A binder at this site on the bacterial YgiT-type zinc finger domain-containing protein had to cover hydrophobic side chains spread over loops, strands and a helix, while also accommodating the glutamates and backbone polar groups among them. Burying such polar groups costs them their contact with water, so both shape and chemistry were at issue.

Target sequence: MTCFICKGNLEQSTTTYMTDYNGCYIIIKNVPCTKCTQCGEEYLNGVTLEKIEKILGKFKSILTEIAIVDFDKAA

Starting design, a helical minibinder of 84 residues: NRRARALAALEHLDILLIYILKMKFRDARKYRIAMRNFREIGRKNFGGALEKLFEKIERVKEGEEKEVYRYYKRVARRLLDAAN

Structure prediction before any mutation:
Amino acid sequence: MTCFICKGNLEQSTTTYMTDYNGCYIIIKNVPCTKCTQCGEEYLNGVTLEKIEKILGKFKSILTEIAIVDFDKAA
Amino acid sequence: NRRARALAALEHLDILLIYILKMKFRDARKYRIAMRNFREIGRKNFGGALEKLFEKIERVKEGEEKEVYRYYKRVARRLLDAAN
């Protein structure tokens, strides 16, 4: 599989996922991704996205404005 | 074998669909490039089985992307099961 935009090589990497969820800013560190070495595009797969959604679901009853969590330790 | 090829194609399409749904309302050029690739891979590996999915992607409104991804997962499960 090559980059969808520039056809460059892909490598396994990590990224920081940030979103506004349920009135709280959620920052998930060390999220697995594939990254193009040529153009820098980042790609997530469905397994990773499902885990992100499970992590976000833990903040349904939020009393804080910001949460910072690690992808591997937040489950 | 037939199941392994189907799984590899569906894993590729999974990543590409997530990217497409991210780009549809952010970057029209990247959306079009990724969608062209999506149709090519989908048709090559599964013939006409994904045509309804392509229509759903084209018609999806901002904020409703998750329902299209869920539809894909259901279709992908059926295609993988059919390859046994």

Nothing was measured experimentally; all structures and binding effects were predicted by computation. Each mutant was made from the running best, initially the starting design, and compared with it.

I18->Y was predicted to impair binding severely. On the binder's first helix, I18 had rested against target N45 and L49, whereas the tyrosine mutant could not be placed reliably on the target. The aromatic ring was probably too bulky for that space.

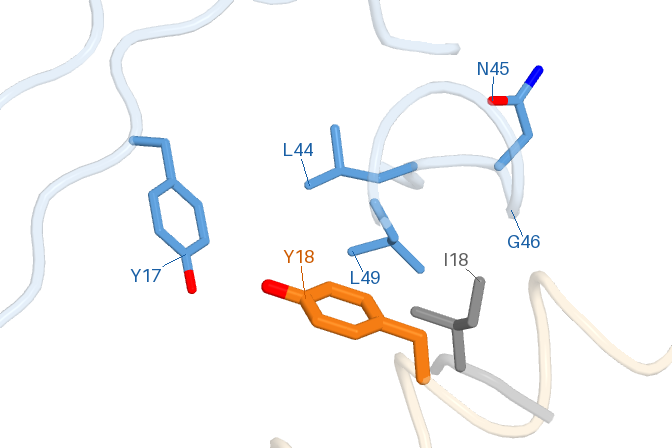
I18->Y, with the old side chain in gray, the new one in orange, and target Y17, L44, N45, G46 and L49 in blue. Here and below, any dashes link polar atoms that lie close in one sampled model; the text counts only contacts that most of the models share.

L16->V + Y19->A ranked far worse. Both positions lay on the first helix, where L16 had touched target F4, and Y19 had covered target F4, I5, E41 and Y43 while hydrogen bonding to E41. No dependable complex emerged. Losing the ring and its hydroxyl was a plausible cause, but the two edits were not separated.

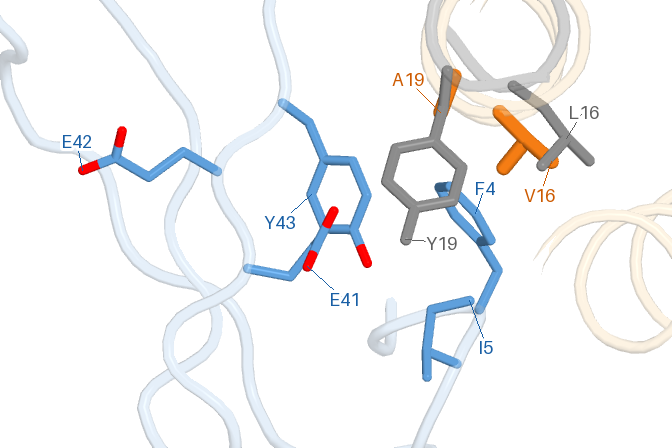
L16->V + Y19->A beside target F4, I5, E41, E42 and Y43.

Y19->E underperformed badly in silico and left the binding mode uncertain. It put a carboxylate where the tyrosine had hydrogen bonded to target E41. Repulsion between like charges and the loss of aromatic cover over target F4, I5 and Y43 could both have contributed.

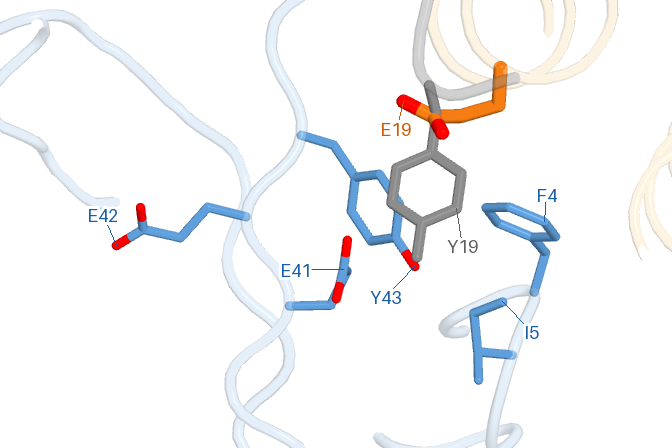
Y19->E with target F4, I5, E41, E42 and Y43.

I33->A was predicted to bind worse. From the binder's second helix, I33 had reached the target loop residue I5. Alanine's methyl group was probably too short to do the same, although the modelled complex was too uncertain to confirm this.

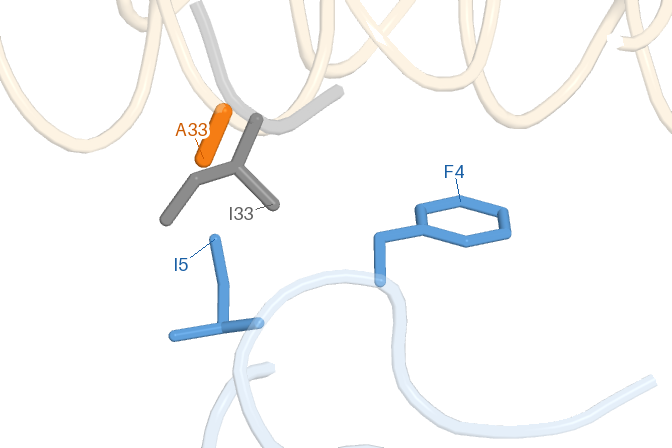
I33->A near target F4 and I5.

D14->K was predicted to be very harmful. The aspartate, on the first helix, had hydrogen bonded to the backbone of target G46 at the start of a helix, where free NH groups generally suit a negative charge. Lysine's side chain cannot accept such a bond and carries the opposite charge, which may explain why no convincing bound arrangement was found.

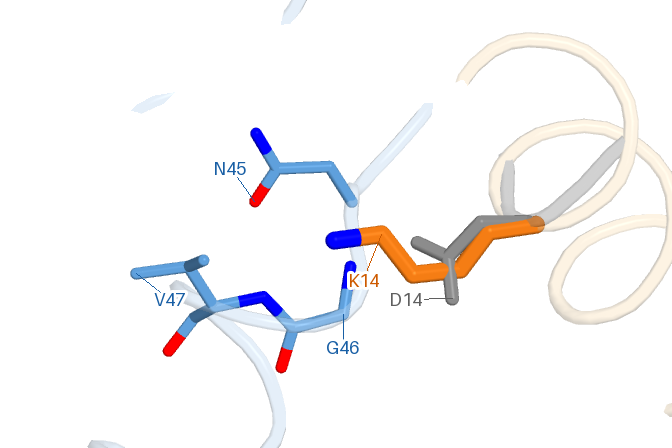
D14->K laid onto the earlier design's pose, with target N45, G46 and V47.

With I15->W + Y19->R, the design ranked far worse. Binder I15 had sat among target M1, F4, Y43 and N45, where tryptophan may have been too large. Arginine could in principle have paired with target E41, but it replaced the tyrosine's broad ring contacts. The mutant had no well-defined placement, and neither edit could be blamed individually.

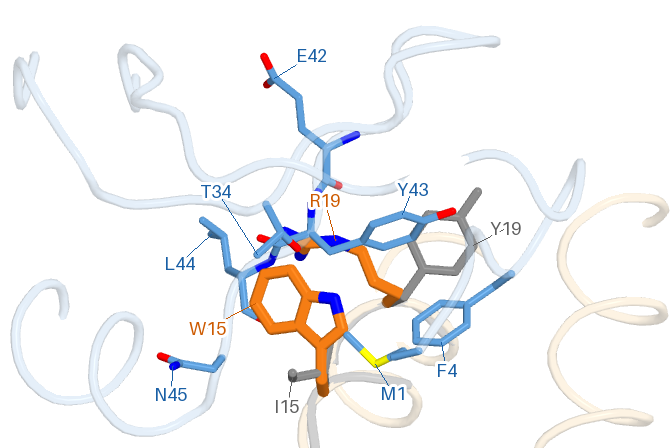
I15->W + Y19->R overlaid on the earlier design's pose, with target residues including M1, F4, Y43 and N45.

L16->F + K30->Y was predicted to bind much worse. The first edit enlarged a side chain facing target F4. The second removed a lysine on the second helix that had lain against target I5 and formed a salt bridge with target E41. With no trustworthy complex to inspect, crowding and the lost charge pair were both possible causes.

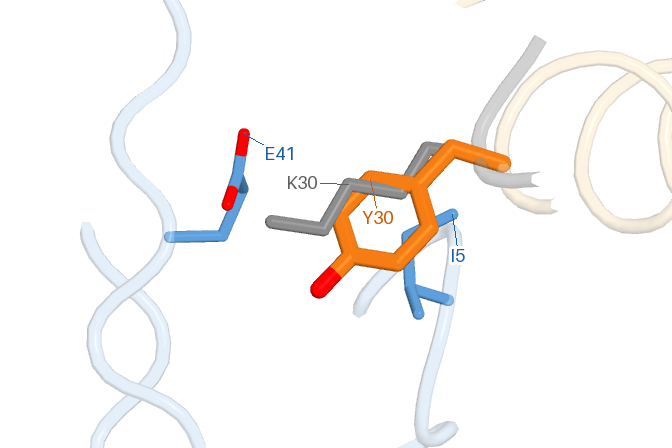
The K30->Y edit of this pair, with target I5 and E41.

K30->Y alone also underperformed in silico, though by less than the pair. Its contacts could not be assigned with confidence, but a neutral tyrosine could not have replaced the salt bridge to target E41. The smaller loss suggested that L16->F had added a penalty of its own.

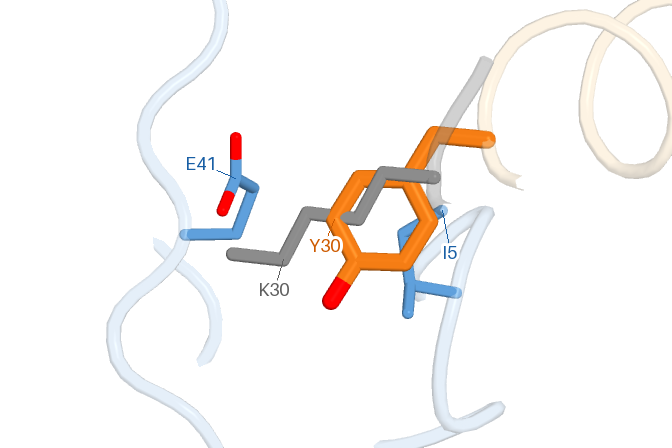
K30->Y beside target I5 and E41.

I18->V was predicted to improve binding greatly and became the running best. Valine kept the isoleucine's contacts with target N45 and L49, and Y69, on the binder's fourth helix, gained a contact with target G46. Removing one carbon while keeping a branched hydrophobic shape may have let the target helix settle closer.

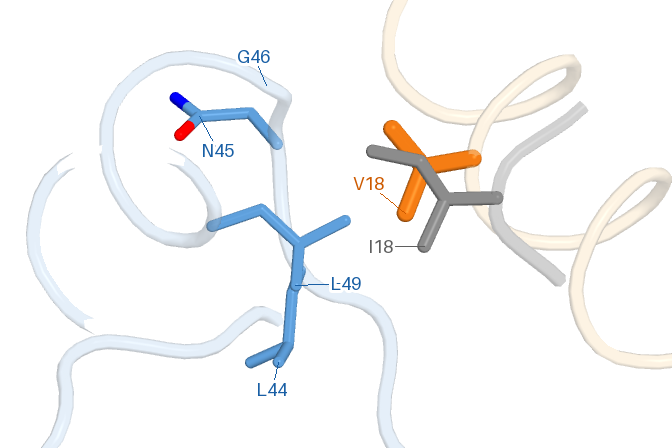
I18->V with target L44, N45, G46 and L49.

V18->M + Y19->A ranked far worse than the new running best. A longer side chain replaced the valine next to target N45 and L49, and the tyrosine's packing and hydrogen bond to target E41 were removed. Either could have accounted for the absence of a credible complex.

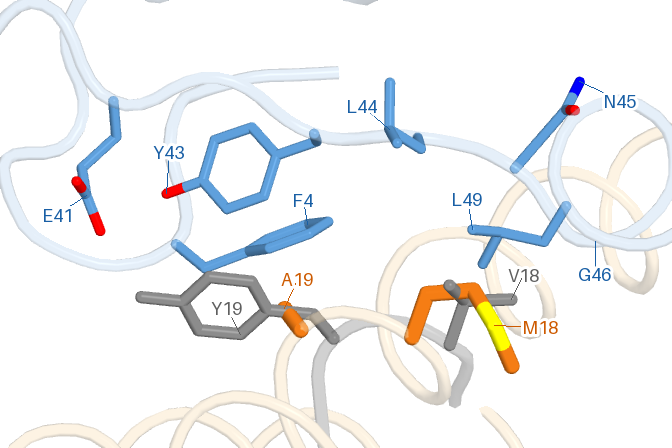
V18->M + Y19->A with target residues including F4, E41, Y43, N45 and L49.

V18->Q was predicted to be harmful. Glutamine still touched target N45 and L49 and also reached G46, while binder Y69 gained a contact with target E50 and binder K73 a salt bridge to it. These added contacts did not explain the loss. Greater length, or the cost of partly burying an amide, may have outweighed them.

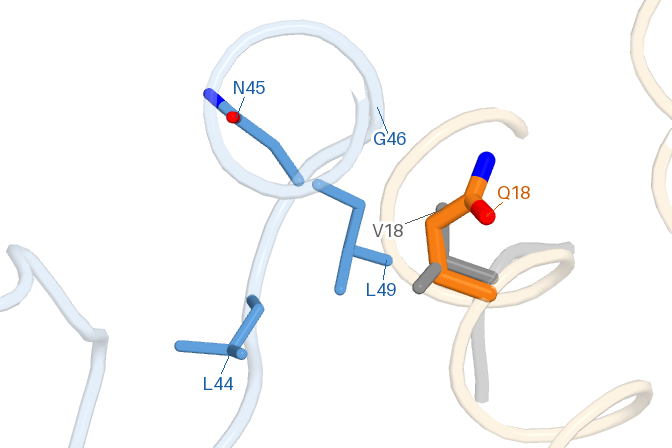
V18->Q among target L44, N45, G46 and L49.

I15->V + V18->E underperformed by a wide margin in silico, and its position on the target was unresolved. Shortening binder I15 may have loosened its packing with target M1, F4, Y43 and N45, while glutamate brought a charge to a position beside the hydrophobic target L49. The share of each edit remained unknown.

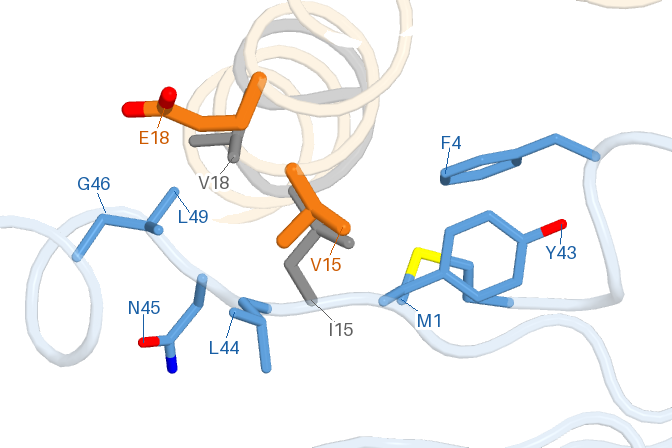
I15->V + V18->E with target M1, F4, Y43, L44, N45, G46 and L49.

L16->F by itself was predicted to impair binding strongly. Leucine had contacted target F4, but offering that ring an aromatic partner yielded no reliable bound structure. There was probably too little room for a larger, more rigid side chain.

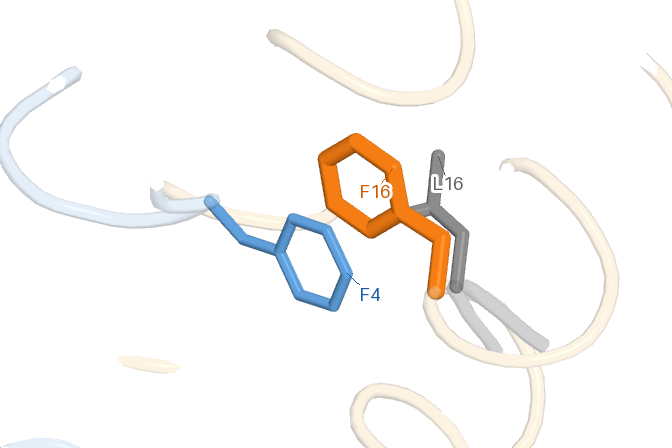
L16->F next to target F4.

V18->G + K66->I was predicted to bind far worse. Glycine removed the side chain that had met target N45 and L49, and may also have destabilized the first helix. On the fourth helix, isoleucine replaced a lysine that had leaned on target E53 and formed a salt bridge with it. The predicted geometry was too doubtful to distinguish these effects.

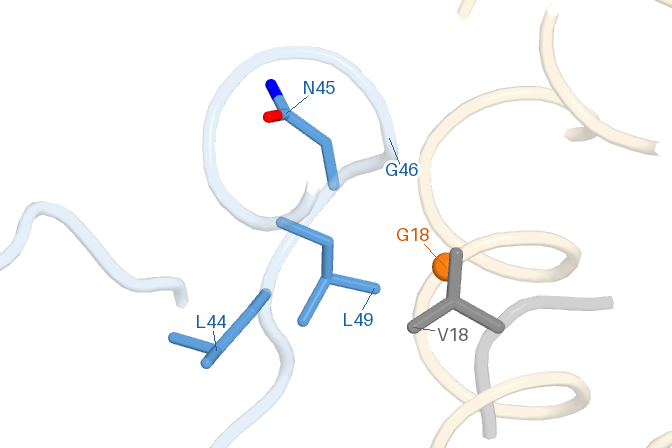
The V18->G edit of this pair, with target L44, N45, G46 and L49.

V60->M + Y69->T outperformed the running best in silico, and both edits were carried forward. Binder position 60, in a loop, had no persistent target contact before or after, and threonine gave up the contact that Y69 had made with target G46. Elsewhere, binder V18 gained target L44, and binder K73 formed a salt bridge to target E50 as binder K66 lost its bridge to target E53. A small shift of the fourth helix would fit these changes, but neither edit could be credited alone.

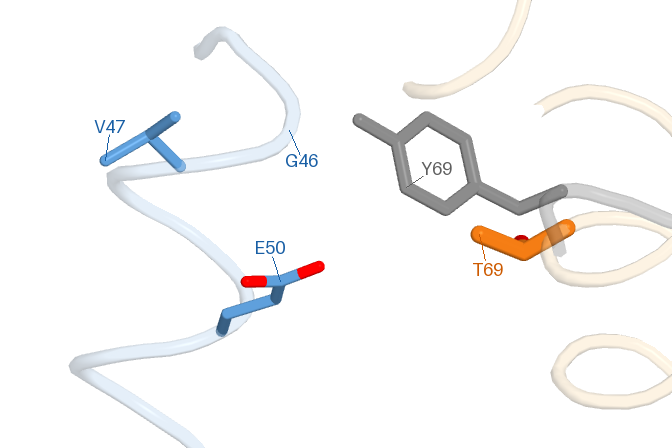
The Y69->T edit of this pair, with target G46, V47 and E50.

V18->I, which restored the starting residue, ranked far worse. Both side chains touched target L44, N45 and L49, so the contact partners did not explain the difference. Valine had now been strongly favored over isoleucine in two backgrounds, suggesting a fit tight enough for one extra carbon to matter.

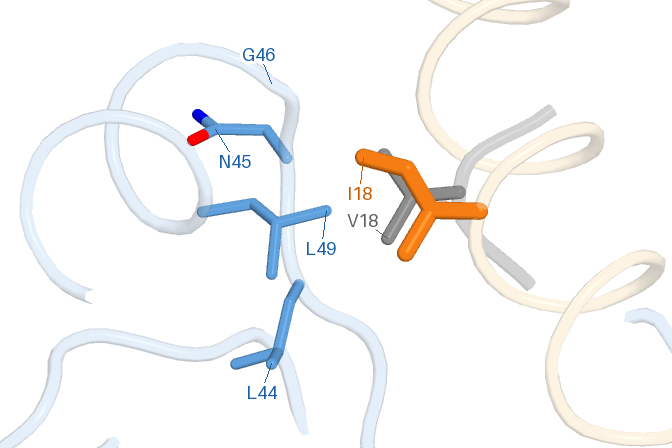
V18->I beside target L44, N45, G46 and L49.

L16->G was predicted to be helpful and joined the running best. Glycine kept almost none of the leucine's contact with target F4. Along the same helix, binder H12 gained packing against target T2 and a hydrogen bond to its backbone, and binder D14 gained a contact with target N45. Meanwhile binder V18 lost target L49, and binder Y19 lost target F4. The freed space may have let the target's N-terminal loop seat differently, enough to offset glycine's usual cost in a helix. That reading also fitted the penalty for phenylalanine here.

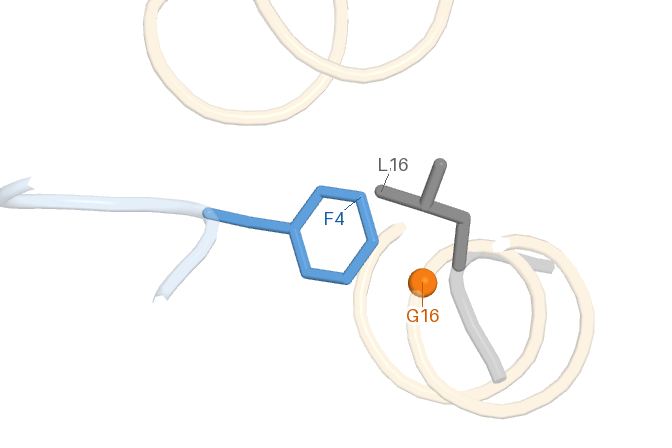
L16->G with target F4.

I33->R was predicted to be harmless, ranking about the same, and was not kept. Arginine lay against target I5 as isoleucine had. Given the earlier loss with alanine, the position seemed to need a carbon chain long enough to reach that residue, which arginine's aliphatic stem could supply.

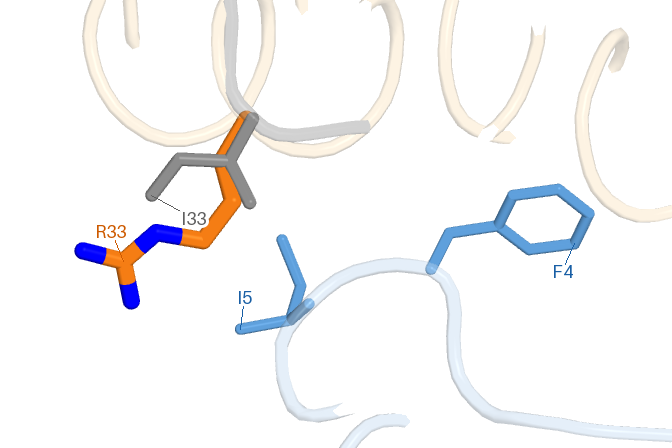
I33->R near target F4 and I5.

H12->W left predicted binding essentially unchanged, so the running best retained histidine. Tryptophan preserved the contacts with target M1, T2 and F4 and the hydrogen bond to the T2 backbone, while binder I15 gained a contact with target T34. Both side chains offer a flat ring and an NH donor, which may have made them interchangeable.

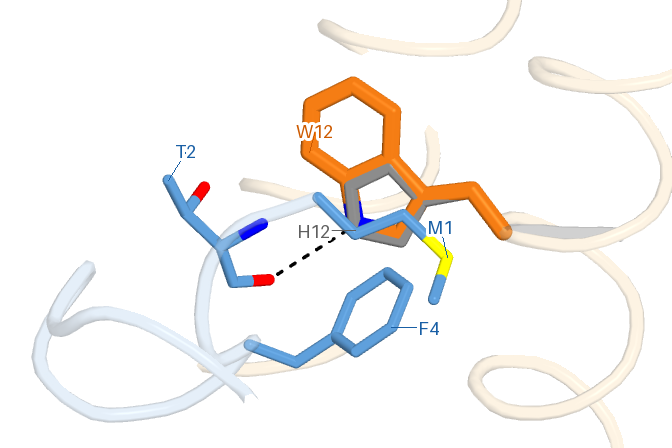
H12->W with target M1, T2 and F4.

The overall best design carried L16->G + I18->V + V60->M + Y69->T. It ranked far better than the start, and its interface was predicted with confidence.

Final sequence: NRRARALAALEHLDIGLVYILKMKFRDARKYRIAMRNFREIGRKNFGGALEKLFEKIERMKEGEEKEVTRYYKRVARRLLDAAN

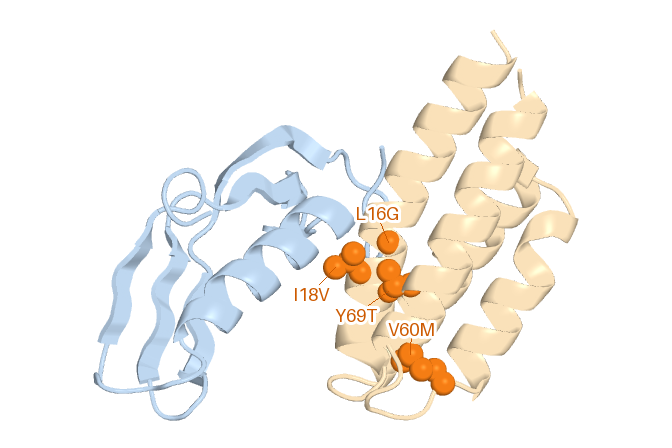
The whole final complex, with the target in pale blue, the binder in pale orange, and side chains that differ from the start as orange spheres.

The predictions favored a binder whose first helix fitted closely along the target, with a compact valine at position 18 against target L44 and N45, and glycine at 16 leaving room near target F4. They favored keeping binder D14 for the backbone of target G46, and binder Y19 for its packing on target I5 and Y43 and its hydrogen bond to target E41. Binder position 12 accepted either histidine or tryptophan. The hydrophobic binder I15 spanned target M1, F4, Y43, L44 and N45, though it was never edited alone.

On the second helix, the predictions favored lysine at 30, paired with target E41, and a side chain at 33 long enough to reach target I5. In the final model, binder N37, F38 and I41 also contacted target F4, with N37 hydrogen bonding to its backbone. Binder E40 and K73 formed salt bridges with target K7 and E50, respectively, and the bridge from binder K66 to target E53 was present again, but none of these supporting contacts was tested in isolation. Binder M60 and T69 were supported only as a pair. The substitutions to avoid, according to the predictions, were isoleucine, glutamine or tyrosine at binder position 18, phenylalanine at 16, lysine at 14, glutamate at 19, tyrosine at 30 and alanine at 33.